User: The target is a DUF3794 domain-containing protein from a Clostridia bacterium, or possibly one domain of it.

Target sequence: MTEVMHHPKKPVKIVSPIEVGIGESQVLVVTEIPLRPSAQRIVDIIREVEVTSCKAISNKVIINGELRKIILYLPDCGAVGGAGNNNNNHRRPNHNKDGCDANLGCRVRSSDVKAACVNAPFAMFIEVDGAREGDICIIEEAKVEGAKEEERDIQNDGSFGALLEKTVVQVVAKVARQAQTPVRPEWP

Starting minibinder: SIDVPLAQAEQLQEAIRQRIRAGARHPRQAHEKVAEIERYAQALRRGEITKRQMHEALRRIRLQALDL

Backbone model:
Amino acid sequence: MTEVMHHPKKPVKIVSPIEVGIGESQVLVVTEIPLRPSAQRIVDIIREVEVTSCKAISNKVIINGELRKIILYLPDCGAVGGAGNNNNNHRRPNHNKDGCDANLGCRVRSSDVKAACVNAPFAMFIEVDGAREGDICIIEEAKVEGAKEEERDIQNDGSFGALLEKTVVQVVAKVARQAQTPVRPEWP
Amino acid sequence: SIDVPLAQAEQLQEAIRQRIRAGARHPRQAHEKVAEIERYAQALRRGEITKRQMHEALRRIRLQALDL
């Protein structure tokens, strides 16, 4: 005999985020980056995407961010290669262009690598149907989708004094709303 | 509303125009891309394409602009 009949529990309410929607967009970010000293070769380009603000408004999200571009490069080698006549000048080339030529196997020491860093601001709208002012904005993804570079400001020795860097940034944003959600404990 | 994809089109056109002013590698192709974006924008305004089709076109053109 069950003297205490435990009725199904009444629903309780929890405060939890509910998904309003998700959206994505892209932006092209173009920066001309001066390289001082001038570069013979790019070693690497590191790109870091940071979303600095995300604000939901009616049916969209406003994104502001920064794309940090870090150019690692080998500088102008400085010395003219010693292809000249050695009869009157016994100077040894210390920094000939063969040492900086990618096709000839340049020796790279970590102390020889220079860095140029730029922060490129960007902004975009992302469509999120159903979004409202005051909704929670969550960045699901912020990444580089594609990038290309172009050497600019070519010097007499073939080094370049600037890099035109072009990057497509992709941002995925989710919009959520705090809501009281009734839940009912389930019994087997 | 079509205001977001139209704003994105203007943003991309301006980025390409800035590239042309700075000495684009392929200036004819860059001018053609600006005109192509304008045709898509007009088609969107006239309801001839959907917002999804416009977003897909802009995505493609952004990647192609990397080569300008």

Where do they meet?

Reply: Binder helices 1 and 3 lie against target strands that present nonpolar side chains such as L28, F125 and V168 among charged ones such as E24, K60, E127 and K148. All structures and binding changes here are a model's predictions, not observations.

User: The first variant combines D3I and L12K in helix 1. D3 forms a salt bridge with target K60, and L12 rests on target L28. What is the predicted binding outcome?

Reply: Greatly impaired binding is predicted, with no reliable placement on the target. Losing an ion pair or putting charge against a leucine could each be responsible.

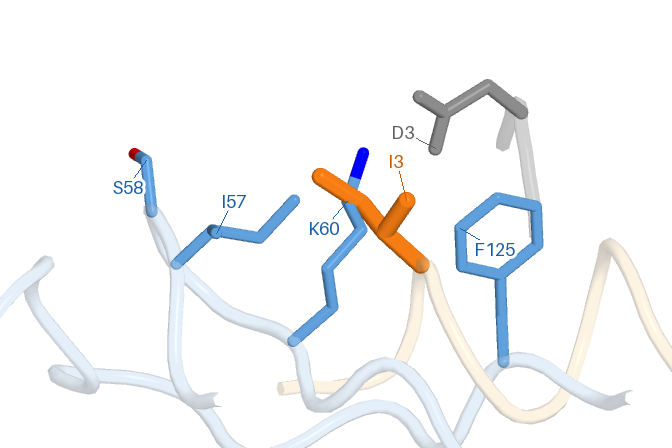
D3I overlaid on the earlier pose near target K60 and F125, with the old side chain gray, the new one orange and target residues blue. Each close-up shows one of several predicted models, with close polar atoms joined by dashes; only those that persist from model to model count as bonds in the text.

User: Next are R62H and L66R in helix 3. R62 contacts target Q26, V27 and V168, hydrogen-bonding to the Q26 backbone. L66 nestles against target G146 to K148 and K166 to V168. Does this variant gain or lose affinity?

Reply: It is predicted to lose a great deal, and its pose is uncertain. Histidine may lack arginine's reach, while R66 would bring positive charge near target lysines.

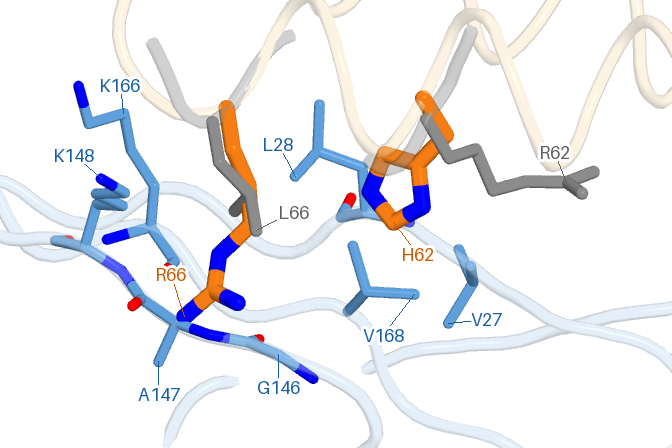
R62H and L66R overlaid on the earlier pose near target V27, K148 and K166.

User: Binder R59, in helix 3, pairs with target E24 and leans on Q26. Does R59L compromise recognition?

Reply: Yes, severely in the prediction, which finds no dependable pose. Leucine cannot form the salt bridge, the likely cause.

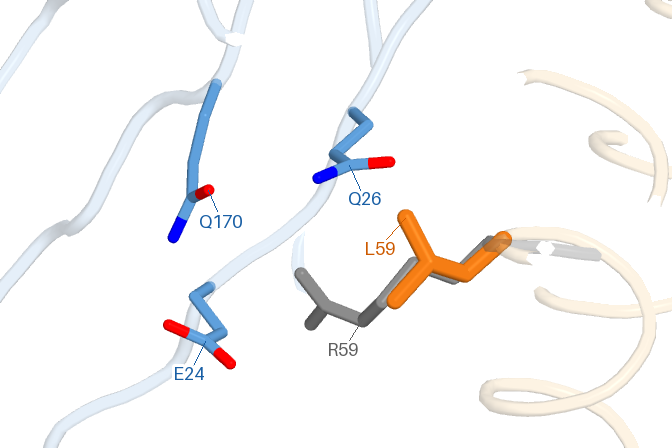
R59L overlaid on the earlier pose near target E24, Q26 and Q170.

User: Binder V4 sits against target K60, F125 and E127, while terminal L68 grazes target K166. Characterise the outcome of V4W with L68V.

Reply: Binding is modelled as far worse, with no trustworthy arrangement. Tryptophan may overfill valine's space, though L68V could contribute.

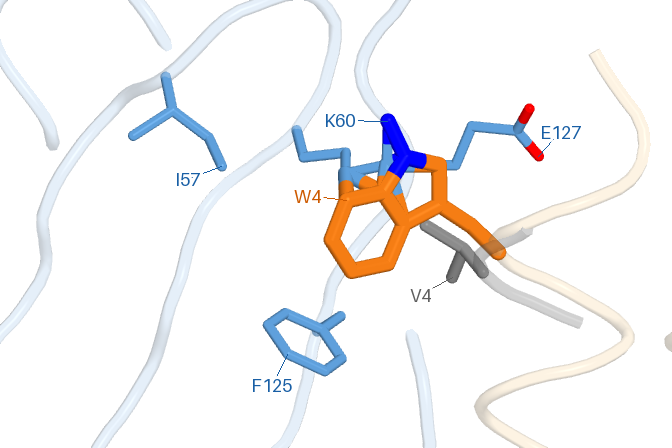
V4W beside target K60, F125 and E127.

User: Q11, in helix 1, hydrogen-bonds to the backbone of target A123. Tell me whether Q11I gains or loses affinity.

Reply: Predicted affinity drops sharply. I11 touches target F125, but the hydrogen bond disappears, as does the bridge from binder D3 to target K60. The new nonpolar contact apparently cannot replace those polar ones.

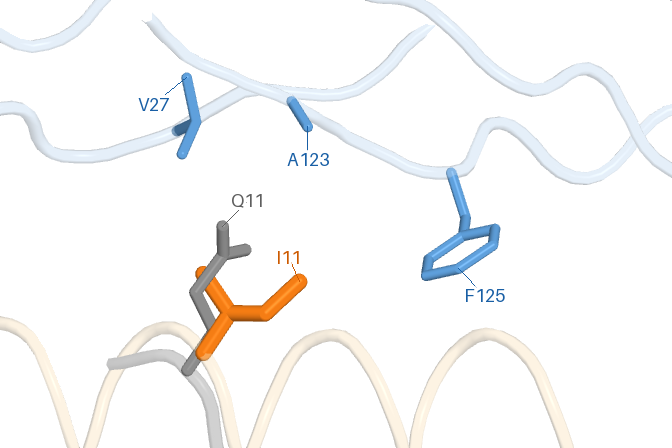
Q11I beside target V27, A123 and F125.

User: M54, in helix 3, has no persistent target contact. Does M54A compromise recognition?

Reply: No, predicted recognition improves, making this the current lead. A54 also stays clear of the target, but binder R62 now reaches target L28, and binder L63 meets target V168. The smaller residue may let the helix settle differently.

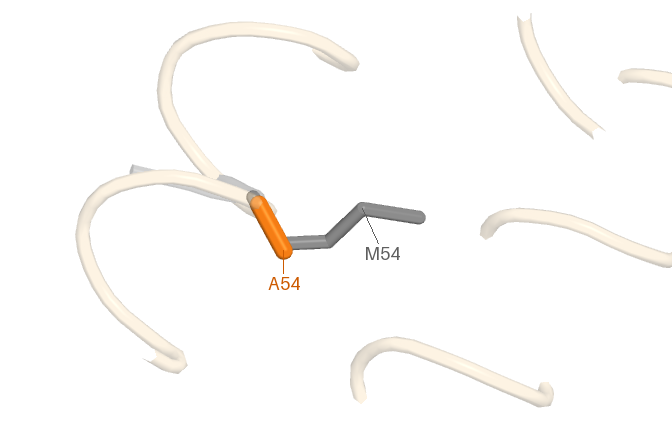
M54A, with no target residue near enough to draw.

User: On that lead, what is the outcome of A22L with L68Q? The backbone of binder A22 hydrogen-bonds to target R152, and L68 only brushes target K166.

Reply: Heavily impaired binding is expected, and the pose is unresolved. Leucine might crowd the end of helix 1, but the mutations are not separated.

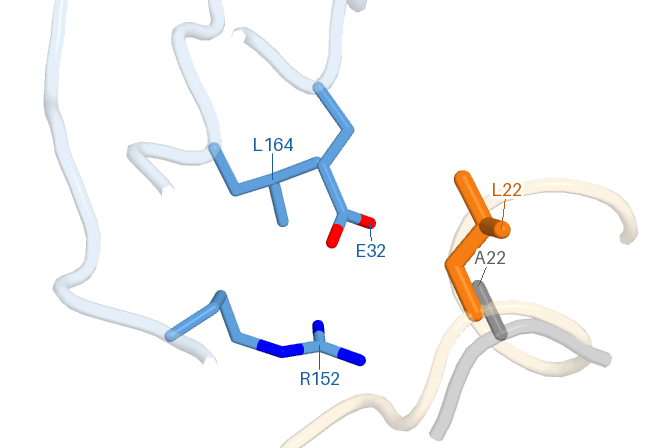
A22L overlaid on the earlier pose near target E32, R152 and L164.

User: D3E alters the partner of target K60, and L66M the residue lodged by target G146 and V168. Is affinity gained or lost?

Reply: Much is lost in the prediction, with no convincing pose. Both mutations preserve chemical character, so length or shape probably matters at one position at least.

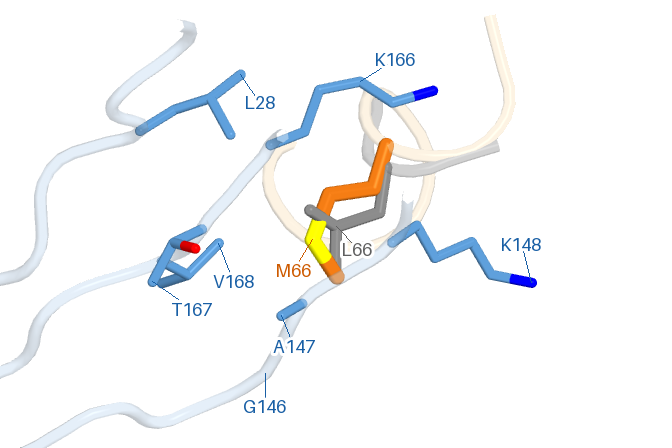
L66M beside target G146 to K148 and K166 to V168.

User: Does V4Y with L63Y compromise recognition? Binder V4 touches target K60, F125 and E127, and L63 touches target V168.

Reply: Yes, the model predicts a major loss and cannot place the binder securely. Both variants with a large ring at position 4 fare badly, hinting at limited room, though neither isolates it.

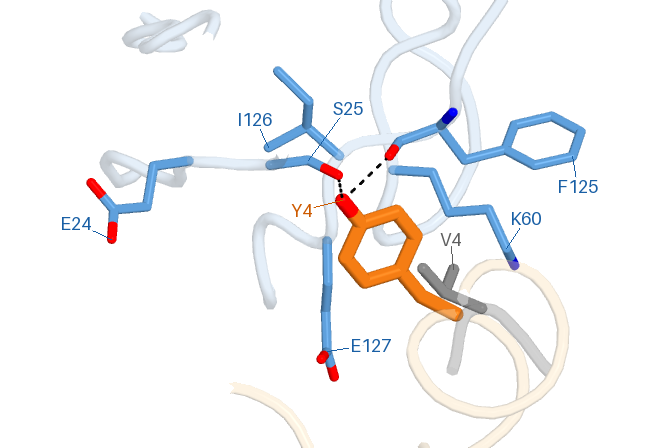
V4Y beside target K60, F125 and E127.

User: Characterise L63V with L66F, which replace the leucines touching target V168.

Reply: Predicted binding is far poorer, without a settled pose. Valine may fall short of V168, or phenylalanine may be too bulky beside target G146 and A147.

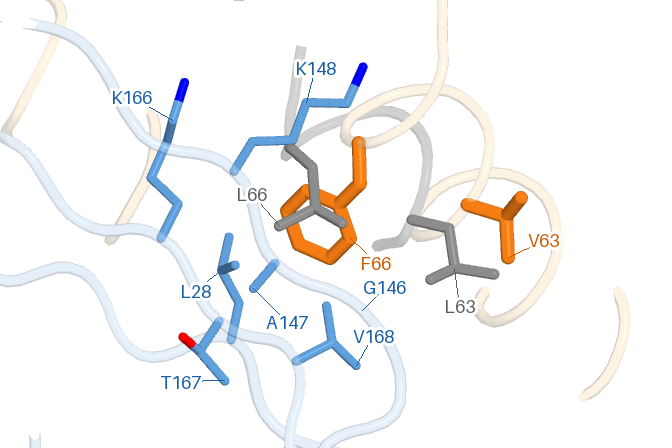
L63V and L66F overlaid on the earlier pose near target G146, A147 and V168.

User: Does L66Q alone gain or lose affinity? Besides its side-chain contacts, L66 makes a backbone hydrogen bond to target K166.

Reply: A large loss is predicted, and no pose is credible. This isolates position 66. With arginine, methionine and phenylalanine also appearing only in much weaker predictions, the site seems to need both leucine's shape and its nonpolar surface.

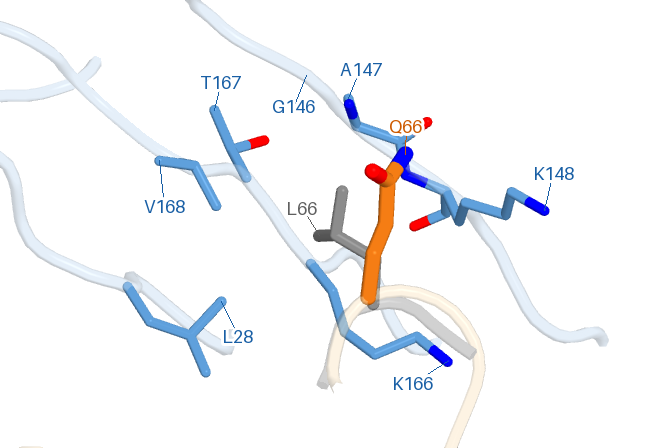
L66Q overlaid on the earlier pose near target A147, K166 and V168.

User: In the current lead, binder R59 bridges to target E24 and E145, touches Q26 and hydrogen-bonds to Q170. Does R59E compromise recognition?

Reply: Yes, drastically according to the model, leaving the placement uncertain. Glutamate would face other glutamates. Together with R59L, this suggests the patch favors positive charge.

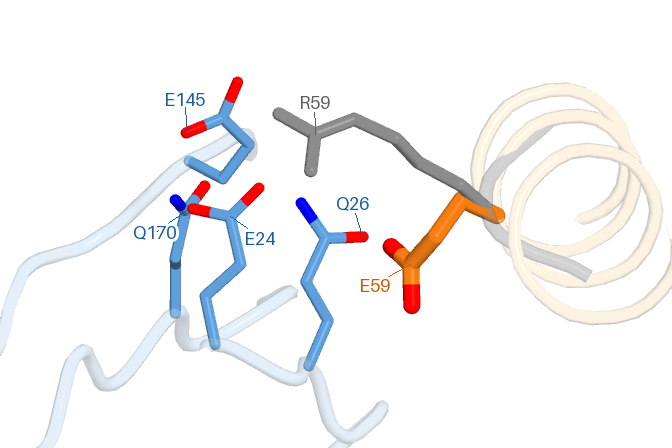
R59E overlaid on the earlier pose near target E24, E145 and Q170.

User: Binder loop residue A24 has no lasting target contact, and L63 rests on target V168. What is the outcome of A24S with L63F?

Reply: Greatly improved binding is predicted, and this becomes the current lead. F63 spans target E145 and V168, while S24 makes no stable contact. Binder R25 gains a hydrogen bond to the target E151 backbone, and D67 settles against target K148. Binder R19 loses its bridge to target E150, and R59 its bond to Q170. The broader ring plausibly covers more surface, though the mutations arrive together.

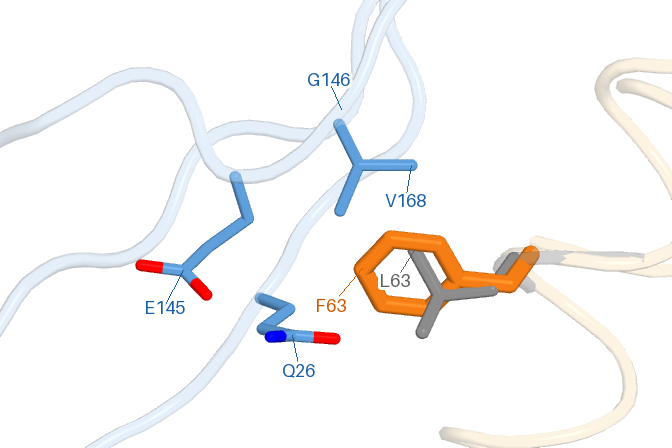
L63F beside target Q26, E145, G146 and V168.

User: Binder R19 touches target L164 and lies near the positive R152, while H55 hydrogen-bonds to target E127. Does R19M with H55K gain or lose affinity?

Reply: It gains predicted affinity and takes over as the current lead. M19 lies against target V30 and K166, whereas K55 only skims E24. Binder A15 and A22 pick up target L28 and L164 respectively, although binder R25 loses E150 and E151 and nears R152. Removing charge repulsion at position 19 may help, but neither mutation is isolated.

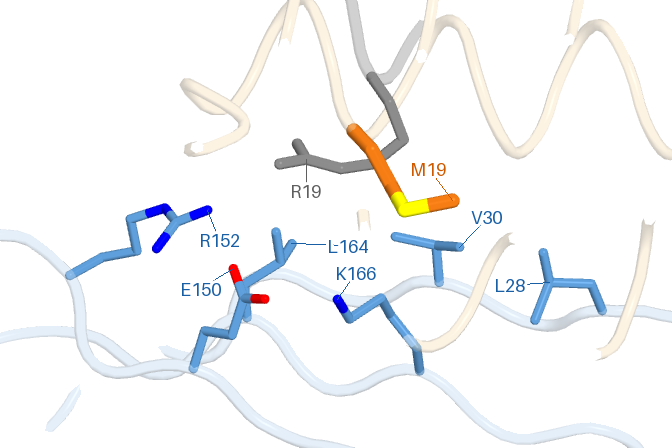
R19M beside target V30, R152, L164 and K166.

User: Binder A22 now touches target L164, and D67 pairs with target K148. Does A22D with D67Y compromise recognition?

Reply: No, predicted recognition is about the same, so the lead stays. D22 keeps L164 but meets the like-charged target E32, and Y67 lies against K148 without a salt bridge. These positions may be tolerant, or the effects may cancel.

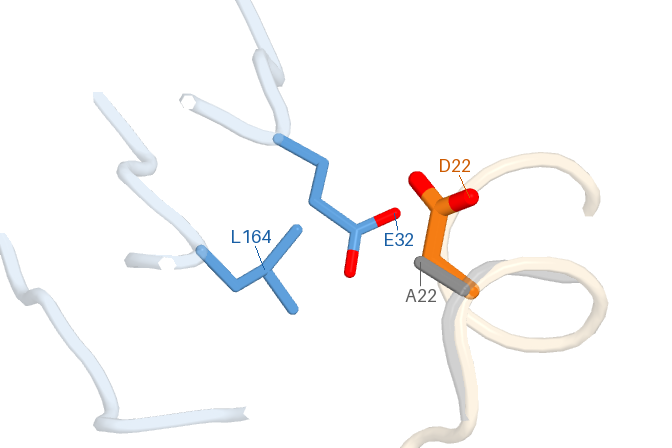
A22D beside target E32 and L164.

User: Characterise M19Q with F63H. Binder M19 contacts target V30 and K166, and F63 contacts target E145 and V168.

Reply: Binding is predicted to be essentially unchanged, and neither mutation is kept. Both residues retain those contacts, with Q19 adding a hydrogen bond to target K166 and H63 one to Q26. Binder R62 loses its own bond to Q26, and L66 its contact with K148. A neutral chain at 19 and a ring at 63 may suffice.

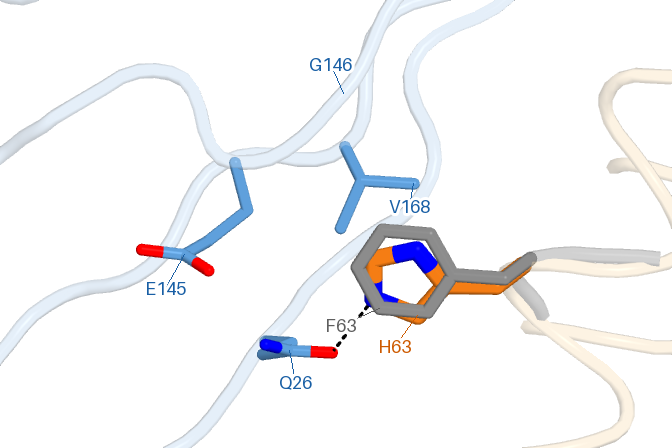
F63H beside target Q26, E145, G146 and V168.

User: Binder S24 just grazes target R152. Does reverting it with S24A gain or lose affinity?

Reply: Neither; predicted affinity hardly moves, and the lead keeps serine. A24 grazes R152 too, and binder R25 regains contact with target E150. This suggests L63F supplies most of the earlier paired gain.

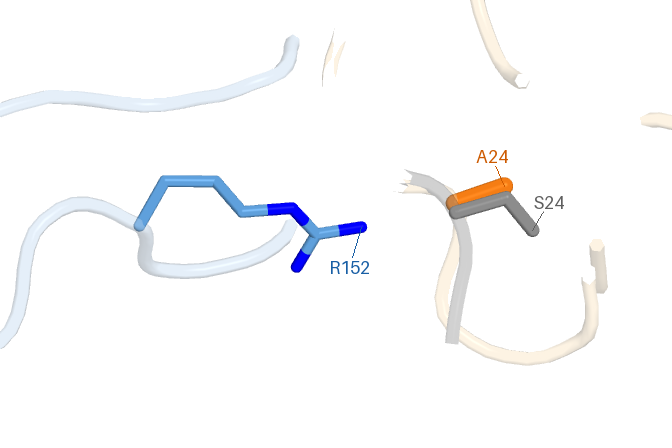
S24A beside target R152.

User: Binder loop residue R25 sits near the like-charged target R152. Does R25M compromise recognition?

Reply: No, predicted recognition is roughly unaffected, and the lead stands. M25 has no consistent target contact and the binder adopts a different pose, so the effect of removing the repulsion is unclear.

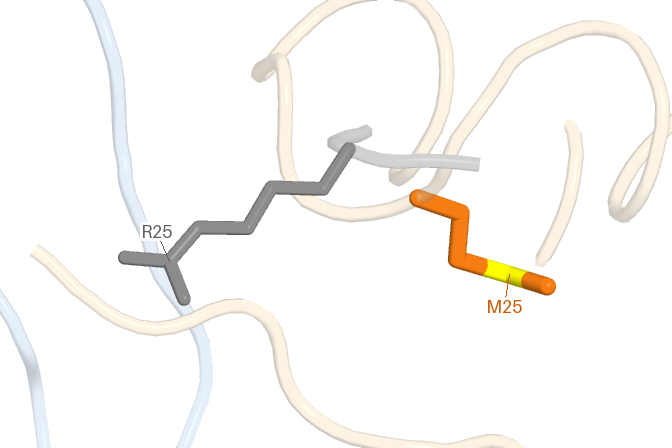
R25M with the old binder overlaid on the new pose, and no target residue near enough to draw.

User: Which design is best overall?

Reply: The one carrying R19M, A24S, M54A, H55K and L63F. It has a confidently modelled interface and far better predicted binding than the start.

Final sequence: SIDVPLAQAEQLQEAIRQMIRAGSRHPRQAHEKVAEIERYAQALRRGEITKRQAKEALRRIRFQALDL

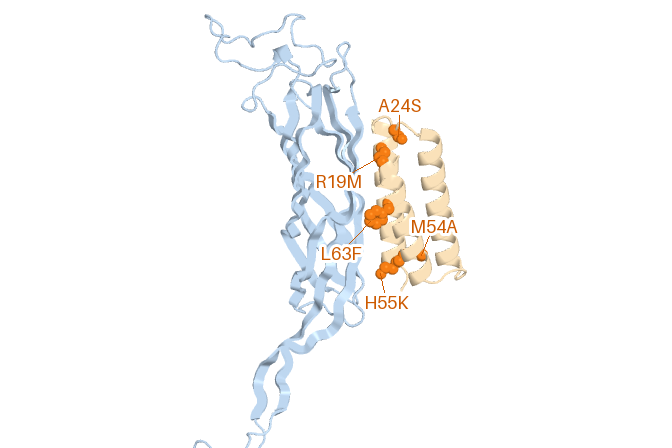
The final complex, with the target pale blue, the binder pale orange and side chains that differ from the start as orange spheres.

User: What does this target want from a binder?

Reply: On binder helix 3, the predictions favor leucine at 66 against the target's G146 and V168 patch, and a ring at 63 over E145 and V168, with phenylalanine or histidine serving. They favor arginine at 59, although its salt bridges do not persist in the final model, and alanine over methionine at 54. Binder R62 spans target Q26 to L28, and K51 pairs with E127, though neither is tested alone.

On helix 1, they favor glutamine at 11 for the target A123 backbone and, less certainly, a small nonpolar residue at 4 by F125, leucine at 12 by L28 and a neutral chain at 19 by V30. Binder positions 24, 25 and 67 appear more forgiving.

The clearest things to avoid are a polar residue at 66, a nonpolar or acidic one at 59, and losing the hydrogen bond at 11. Large rings at 4 are also suspect, on paired evidence only.